The target was mitochondrial gamma carbonic anhydrase-like 2 from Mesangiospermae.

Target sequence: MRRRRLRGRPTSSFAGQVTVYDGSSVWNGSVLRGDLNKITVGFCSNIQERCVVHAAWSSPTGLPAETSIDRYVTVGAYSLLRSCNIEPECIIGQHSILMEGSLVETNSILEAGSVLPPGRRIPTGELWAGNPARFVRKLTHEEIVEIPKLAIAINDLMQSHFSEFLPYSTVYLEVEKMKKALSIPI

Starting minibinder sequence: QNFTITFPSEDIDYIEIDEEEKDNYTDVEEKAYDKDDNLIGRARGKIYKDDDGFTVLEVEKFYVKRSESQ

In silico complex, binder last:
Amino acid sequence: MRRRRLRGRPTSSFAGQVTVYDGSSVWNGSVLRGDLNKITVGFCSNIQERCVVHAAWSSPTGLPAETSIDRYVTVGAYSLLRSCNIEPECIIGQHSILMEGSLVETNSILEAGSVLPPGRRIPTGELWAGNPARFVRKLTHEEIVEIPKLAIAINDLMQSHFSEFLPYSTVYLEVEKMKKALSIPI
Amino acid sequence: QNFTITFPSEDIDYIEIDEEEKDNYTDVEEKAYDKDDNLIGRARGKIYKDDDGFTVLEVEKFYVKRSESQ
């Protein structure tokens, strides 16, 4: 075993590294591939279990193809994020695939099991679903305010179990209960 | 094994990084502490090369405590 201690506000020496901000969590079985380009997980955001998050290979011109997840985002379990950008306060439903160059704008929800094609944009405040994902409707104000509430609730759950070994099935069941506050499949 | 996890939180004073190399992967644990030696962040997982040759982190636990100011 090798142990190192780094003092101050330590940062990675490698470009394309994983950066995780306050209140963020990445759940068991998720795979992060940031060795080529940067992956960012923003404030109070949660990547649920068994997701794959990676930044695509750099183009021959050197343009970076990072993956960025901004604040108050929940990425549902078993999802694949490939060089995509998710703006603040979004929900990505479980078993979804977000392809290279796609963008999910603030206050938007992608339903469970959806595929967002390369370069496709979900405008602010919209609900999208399907394979390929298509506009379903605008979100109500009540639905929009639930987005950051879900992110905070998952974060609080992780904080309460921060230092303990608890059965994962118990924690997963609590998350599913929290998701039922929205009538949207996520 | 060149995968590093960064904790940019302003409350972090230092981090400890423990690595243990195995035959096909490296076990890694990073613990972040504040000025009072409280544990405020934890990342634990396995680093390995996948079938396509990419270096990946397979997460076991990854959480950073939310600051009260945000």

All structures described here, and every gain, loss or lack of change in binding, were estimated by computation rather than measured.

The first trial evaluated D13→L + F62→H, and this binder was predicted to bind far more weakly than the starting design, which remained the running best. Binder D13 had formed a salt bridge with target R7, while binder F62 had rested against the hydrophobic target residues V20, V26 and L32. The variant could not be placed reliably on the target. Losing the charge pair or bringing a polar histidine into the hydrophobic patch could each have been responsible.

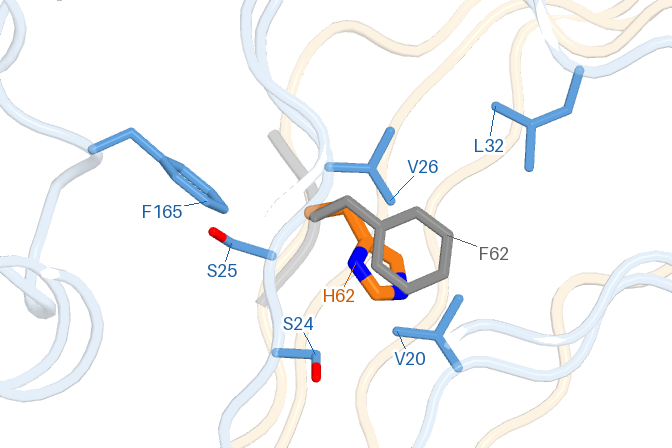
F62→H beside target V20, V26 and L32, with the old side chain in gray, the new one in orange and target residues in blue. Here and below, any dashes link polar atoms that lie close in one sampled model; some don't hold up in repeat predictions, and the text doesn't count them.

Our model suggested that Q70→F had little effect on recognition of the target. The binder's terminal glutamine had made no stable contact, and phenylalanine only grazed target F43, apparently too lightly to be useful. Elsewhere, binder S9 lost its hydrogen bond to target D22. The replacement was not retained.

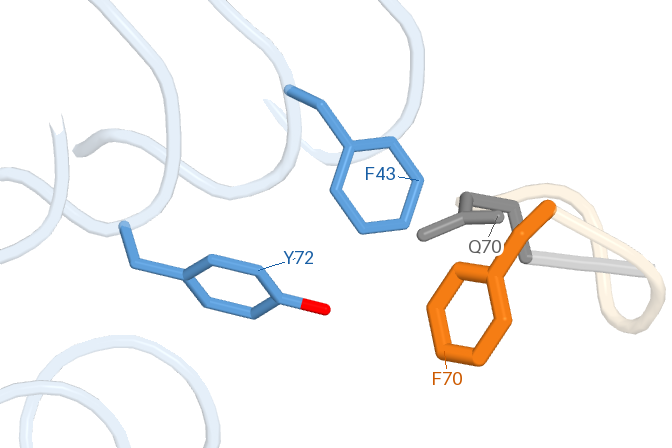
Q70→F shown with target F43 and Y72.

Binding was next examined for N2→K + V59→W, and the prediction was a large loss relative to the running best. Binder N2 had been peripheral, but V59 had fitted against target V26, S30 and L32 while pairing its backbone with target G29 and S30. No dependable binding arrangement emerged, and the pair was discarded. Tryptophan may have been too bulky for a site where the backbones lay so close, although its effect was not separated from that of lysine.

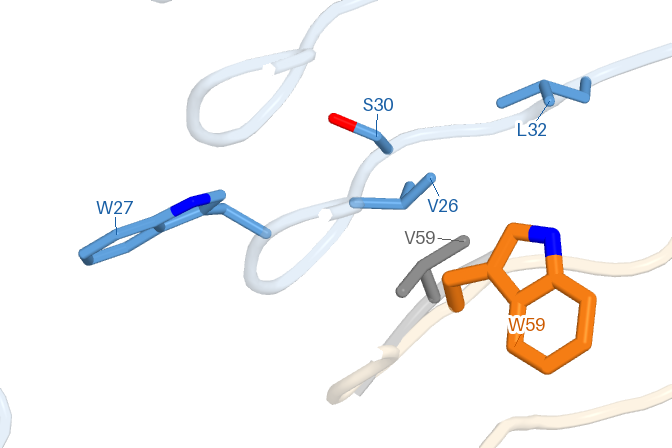
V59→W shown with target V26, W27, S30 and L32.

Evaluation of T4→E + F54→Y gave a binder predicted to bind more strongly than the running best. Binder T4 had contacted target S12, F14 and Q17; glutamate lay against target T11, S13 and Q17 and formed a backbone hydrogen bond with V18. At binder position 54, the ring stayed against target R33 but exchanged W57 for D35, a polar setting that plausibly suited tyrosine's hydroxyl. Either the strand pairing or the new ring environment could have helped, and both replacements were carried forward.

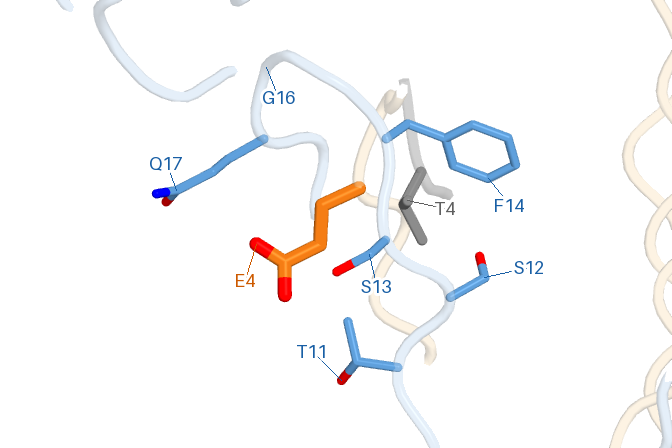
T4→E shown with target T11, S12, S13, F14 and Q17.

The model indicated that N2→T + E4→A hindered recognition. Threonine settled against target F14, which asparagine had only brushed. Alanine preserved the backbone bond to target V18 but gave up glutamate's contacts with T11, S13 and Q17, and binder S67 no longer lay against target D22. The shorter side chain at position 4 may have cost more than threonine supplied. Neither replacement was kept.

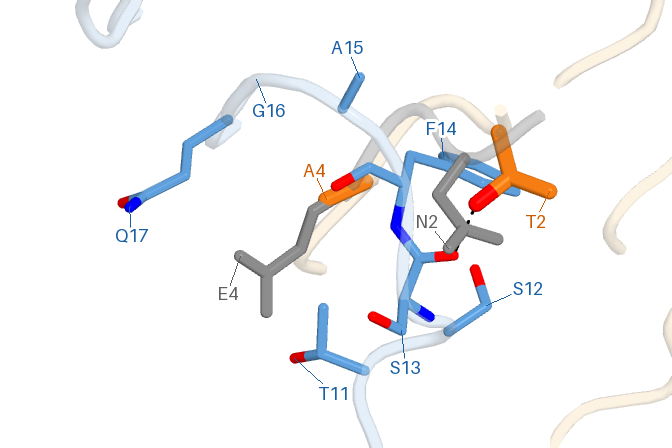
N2→T + E4→A shown with the target segment from T11 to Q17.

For D18→N, examination of predicted binding showed approximate parity with the running best. The binder's salt bridge to target R3 became a hydrogen bond, with the side chains still in contact. Elsewhere, binder E4 gained contact with target F14, and binder L57 with target L32. A negative charge therefore seemed dispensable at position 18, but the running best stayed unchanged.

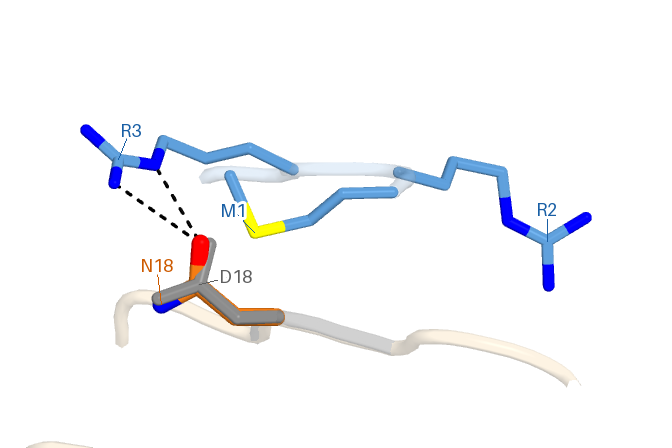
D18→N shown with target M1, R2 and R3.

The seventh trial evaluated E16→D + V64→N, which was predicted to bind more weakly than the running best. The shorter aspartate kept the salt bridge to target R5 but lost the accompanying packing. Asparagine preserved valine's contacts with target D22, G23 and S24 and added a hydrogen bond to the target V20 backbone, while binder S67 lost its packing against target D22. The new bond may not have repaid the cost of removing water from an amide, although the shortening at position 16 could equally have mattered. The pair was dropped.

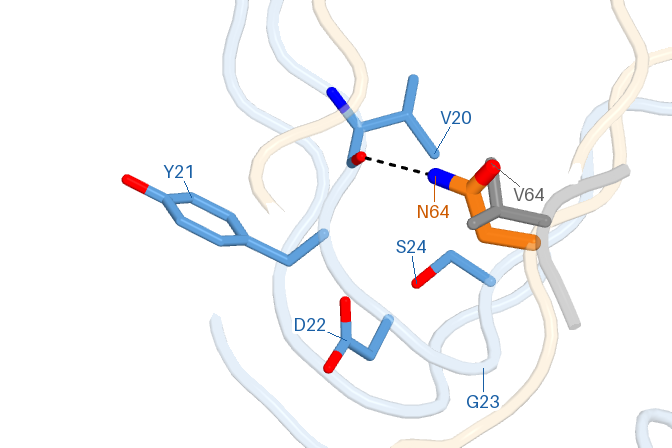
V64→N shown with target V20, D22, G23 and S24.

According to the model, I40→V + E68→D left recognition essentially unaffected. Neither binder position made a lasting target contact before or after, which probably explained why these conservative replacements were tolerated. Small shifts occurred elsewhere, including a hydrogen bond from binder Y63 to target Q159, but the variant was not adopted.

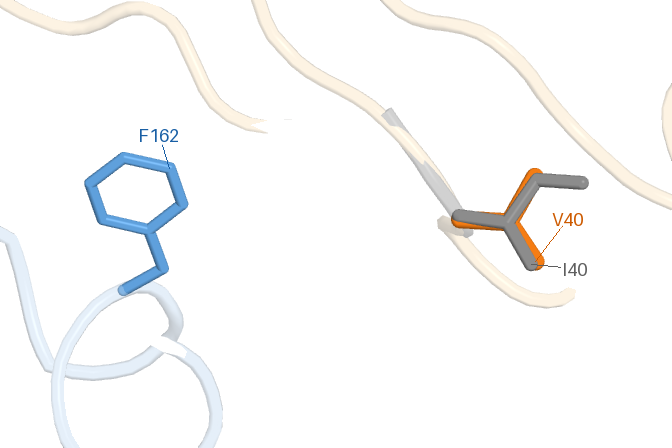
I40→V shown with target F162.

When binding was examined for E4→Q + E10→Y, the computed result was a loss relative to the running best. Glutamine kept the backbone bond to target V18 but contacted F14 in place of T11, S13 and Q17. Binder E10 had only skimmed target R9, whereas tyrosine lay against target D22. As with alanine, removing E4 accompanied a decline, which suggested a preference for glutamate, though neither trial changed that position alone. The running best was retained.

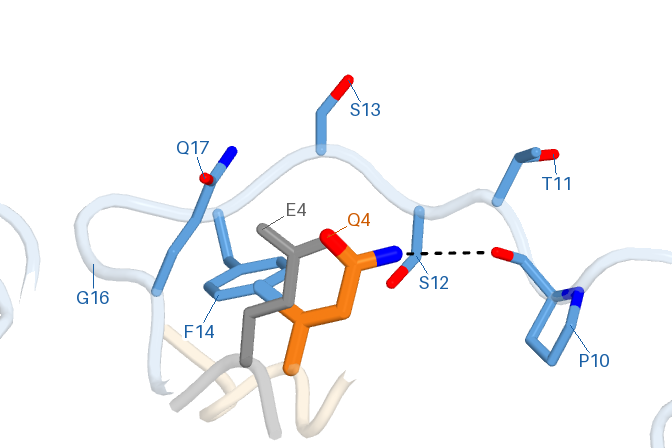
E4→Q shown with target T11, S13, F14 and Q17.

On evaluation, I15→Y + F62→R was predicted to bind far more weakly than the running best and was set aside. Binder I15 had sat against target L6 and P10, and binder F62 against target V20, V26 and L32; the variant's position on the target was too uncertain to assign contacts. Burying arginine's charge among these aliphatic residues would probably have been costly. Together with the histidine result, this pointed to a need for a nonpolar residue at position 62, although both variants carried a second replacement.

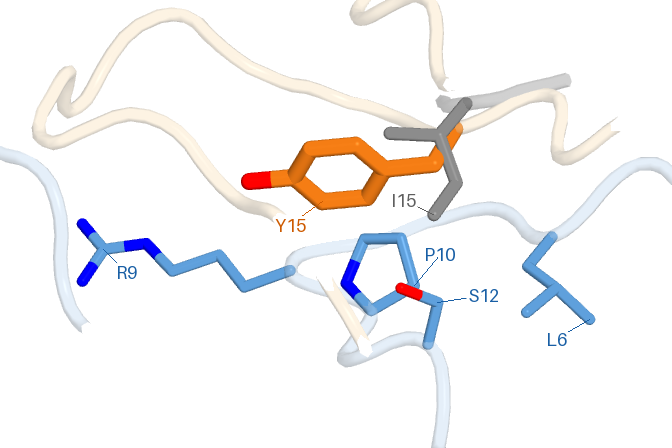
I15→Y, with the variant overlaid on the earlier design's pose, beside target L6, R9, P10 and S12.

Our model suggested that T55→V + V59→Y severely hindered recognition. Binder T55 had touched target A15 and shared a hydrogen bond involving the backbone with target D35, while binder V59 had occupied the site formed by target V26, S30 and L32. No credible complex was obtained, and the pair was rejected. Tyrosine, like tryptophan, may have crowded the paired strands apart, though a contribution from position 55 could not be excluded.

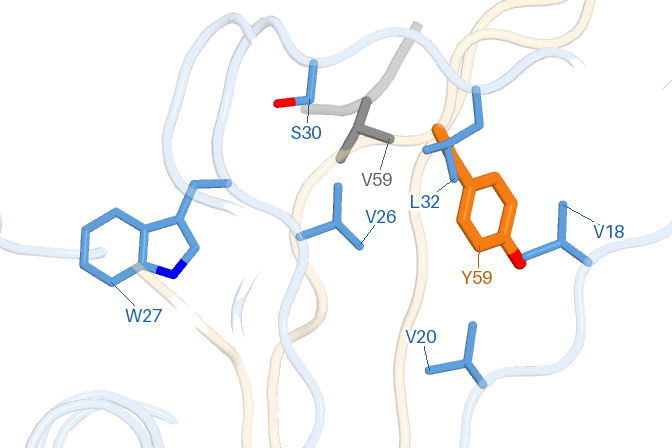
V59→Y, with the variant overlaid on the earlier design's pose, beside target V26, W27, S30 and L32.

Binding was then examined for P8→A, and the prediction was a gain over the running best. Proline had rested against target T19 and Y21. Alanine retained the Y21 contact and formed a backbone hydrogen bond with target V20. Because proline lacks an amide hydrogen and restricts backbone geometry, its removal probably allowed the pairing along the binder's first strand to extend into the loop. The replacement was carried forward.

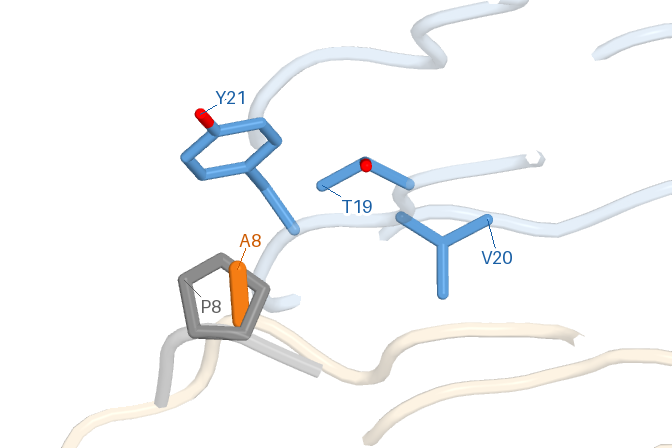
P8→A shown with target T19, V20 and Y21.

Evaluation of I15→W yielded a binder expected to bind more weakly than the running best. Tryptophan maintained both packing and backbone bonding with target L6, but contacted G8 instead of P10. The broad ring may have fitted between L6 and P10 less well than isoleucine did. Despite a new contact between binder E20 and target M1, the replacement was not kept.

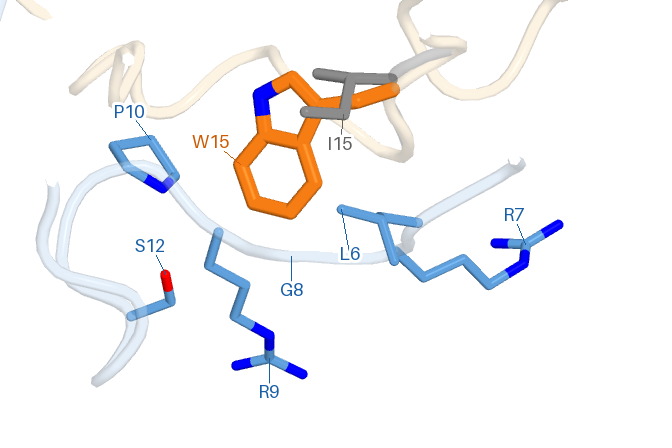
I15→W shown with target L6, G8 and P10.

The model indicated that D50→W impaired recognition. The binder's salt bridge with target R33 gave way to tryptophan contacts with target V31 and R33. Elsewhere, binder E4 lost its backbone bond to target V18, and binder R42 traded contact with target F165 for a salt bridge to E164. Charge pairing with R33 appeared more valuable here than added hydrophobic surface, and aspartate was retained.

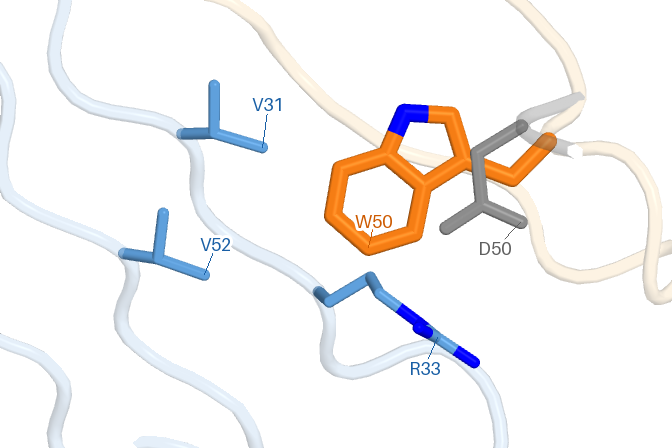
D50→W shown with target V31, R33 and V52.

For I40→G + V64→T, the computed binding showed a large loss relative to the running best. Binder V64 had lain against target D22 and paired its backbone with target G23 and S24, whereas binder I40 had no persistent target contact. The variant had no well-defined placement and was discarded. Glycine may have destabilized a binder strand that had tolerated valine, or threonine may have been unfavorably polar at position 64, as was possible for asparagine.

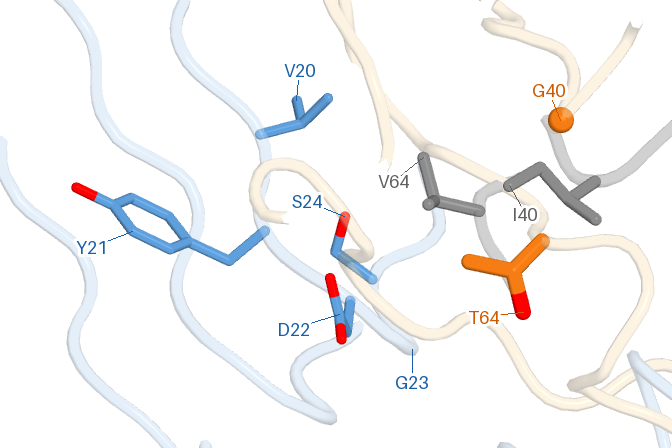
I40→G + V64→T, with the variant overlaid on the earlier design's pose, shown with target D22, G23 and S24.

The sixteenth trial evaluated D18→N + K65→F, and this binder was predicted to bind more strongly than the running best. Binder K65 had made a backbone bond with target G23; phenylalanine instead lay against Q159 on the target helix. Binder position 18 lost its contacts with target M1 and R3, and binder D13 and I15 lost their bonds to the target segment from L6 to G8. Meanwhile, binder F3, I5 and T55 gained contacts with target G16, V18 and A15, respectively. Since D18→N alone had been neutral in an earlier background, phenylalanine was the likelier source of the gain. Both replacements were carried forward.

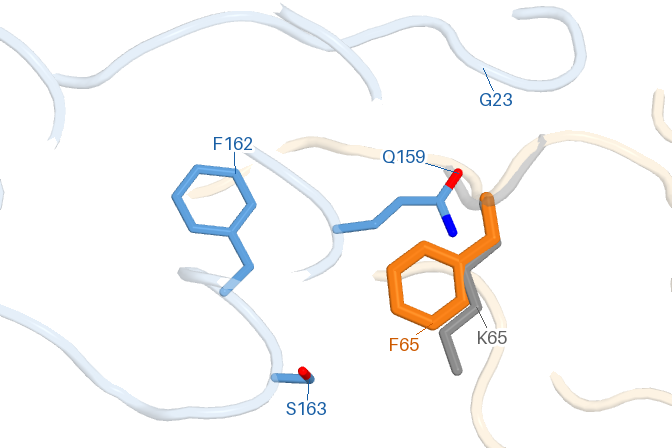
K65→F shown with target G23, Q159, F162 and S163.

Our model suggested that N2→S + Y63→F hindered recognition. In the running best, binder N2 contacted target F14 and formed backbone bonds with A15 and G16, but serine only grazed target Q17. The adjoining binder residues F3, E4 and I5 also lost contacts. Phenylalanine preserved tyrosine's contacts with target S25 and F162, so loosening of the binder's first strand seemed the more plausible cause. The pair was not adopted.

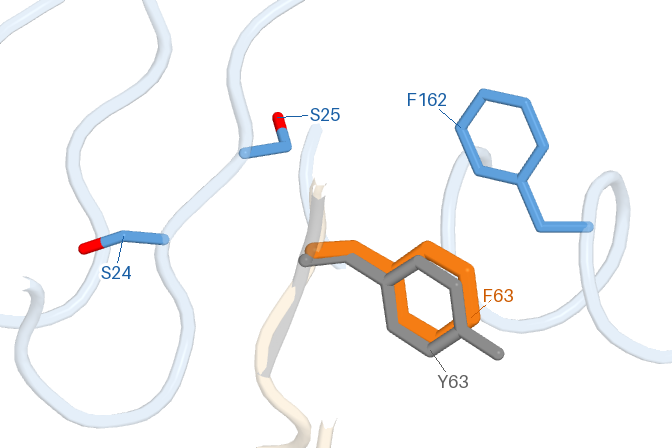
Y63→F shown with target S24, S25 and F162.

The best design overall carried T4→E + P8→A + D18→N + F54→Y + K65→F. It was predicted to bind far better than the starting design, with a confidently modelled interface.

Final sequence: QNFEITFASEDIDYIEINEEEKDNYTDVEEKAYDKDDNLIGRARGKIYKDDDGYTVLEVEKFYVFRSESQ

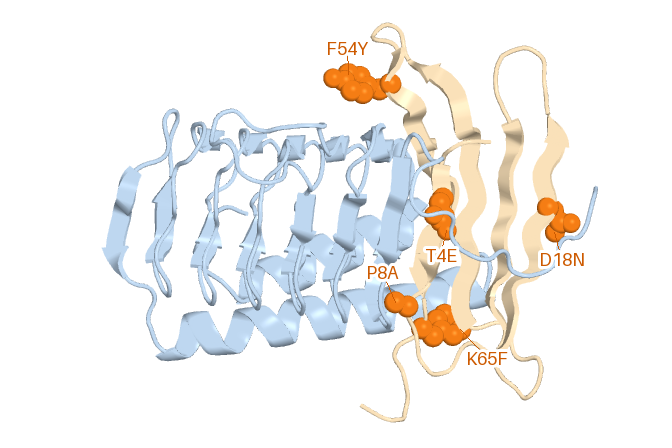
The whole final complex, with the target in pale blue, the binder in pale orange and side chains differing from the start as orange spheres.

Taken together, the predictions favored a binder that paired its backbone with the target's strands. Binder N2, E4, T6 and A8 followed the target from A15 to V20, with alanine preferred to proline at position 8 and, less certainly, asparagine at 2 and glutamate at 4. Binder T55, L57, V59, F62 and V64 bonded to the target backbone between G23 and G34. Here the predictions favored a compact hydrophobic residue at 59, a nonpolar ring at 62 against target V18, V20, V26 and L32, and valine at 64, although this evidence came from paired replacements.

Around that core, the favored binder placed an acid at 50 and tyrosine at 54 beside target R33, isoleucine at 15 against target L6, and phenylalanine at 65 against target Q159. Binder R66, which was never varied, bonded to target N155 and D156, while salt bridges from binder positions 13 and 18 appeared dispensable. The predictions argued against large aromatic residues at binder positions 15, 50 and 59, polar or charged residues at 62, and possibly polar residues at 64 or glycine within the strand at 40.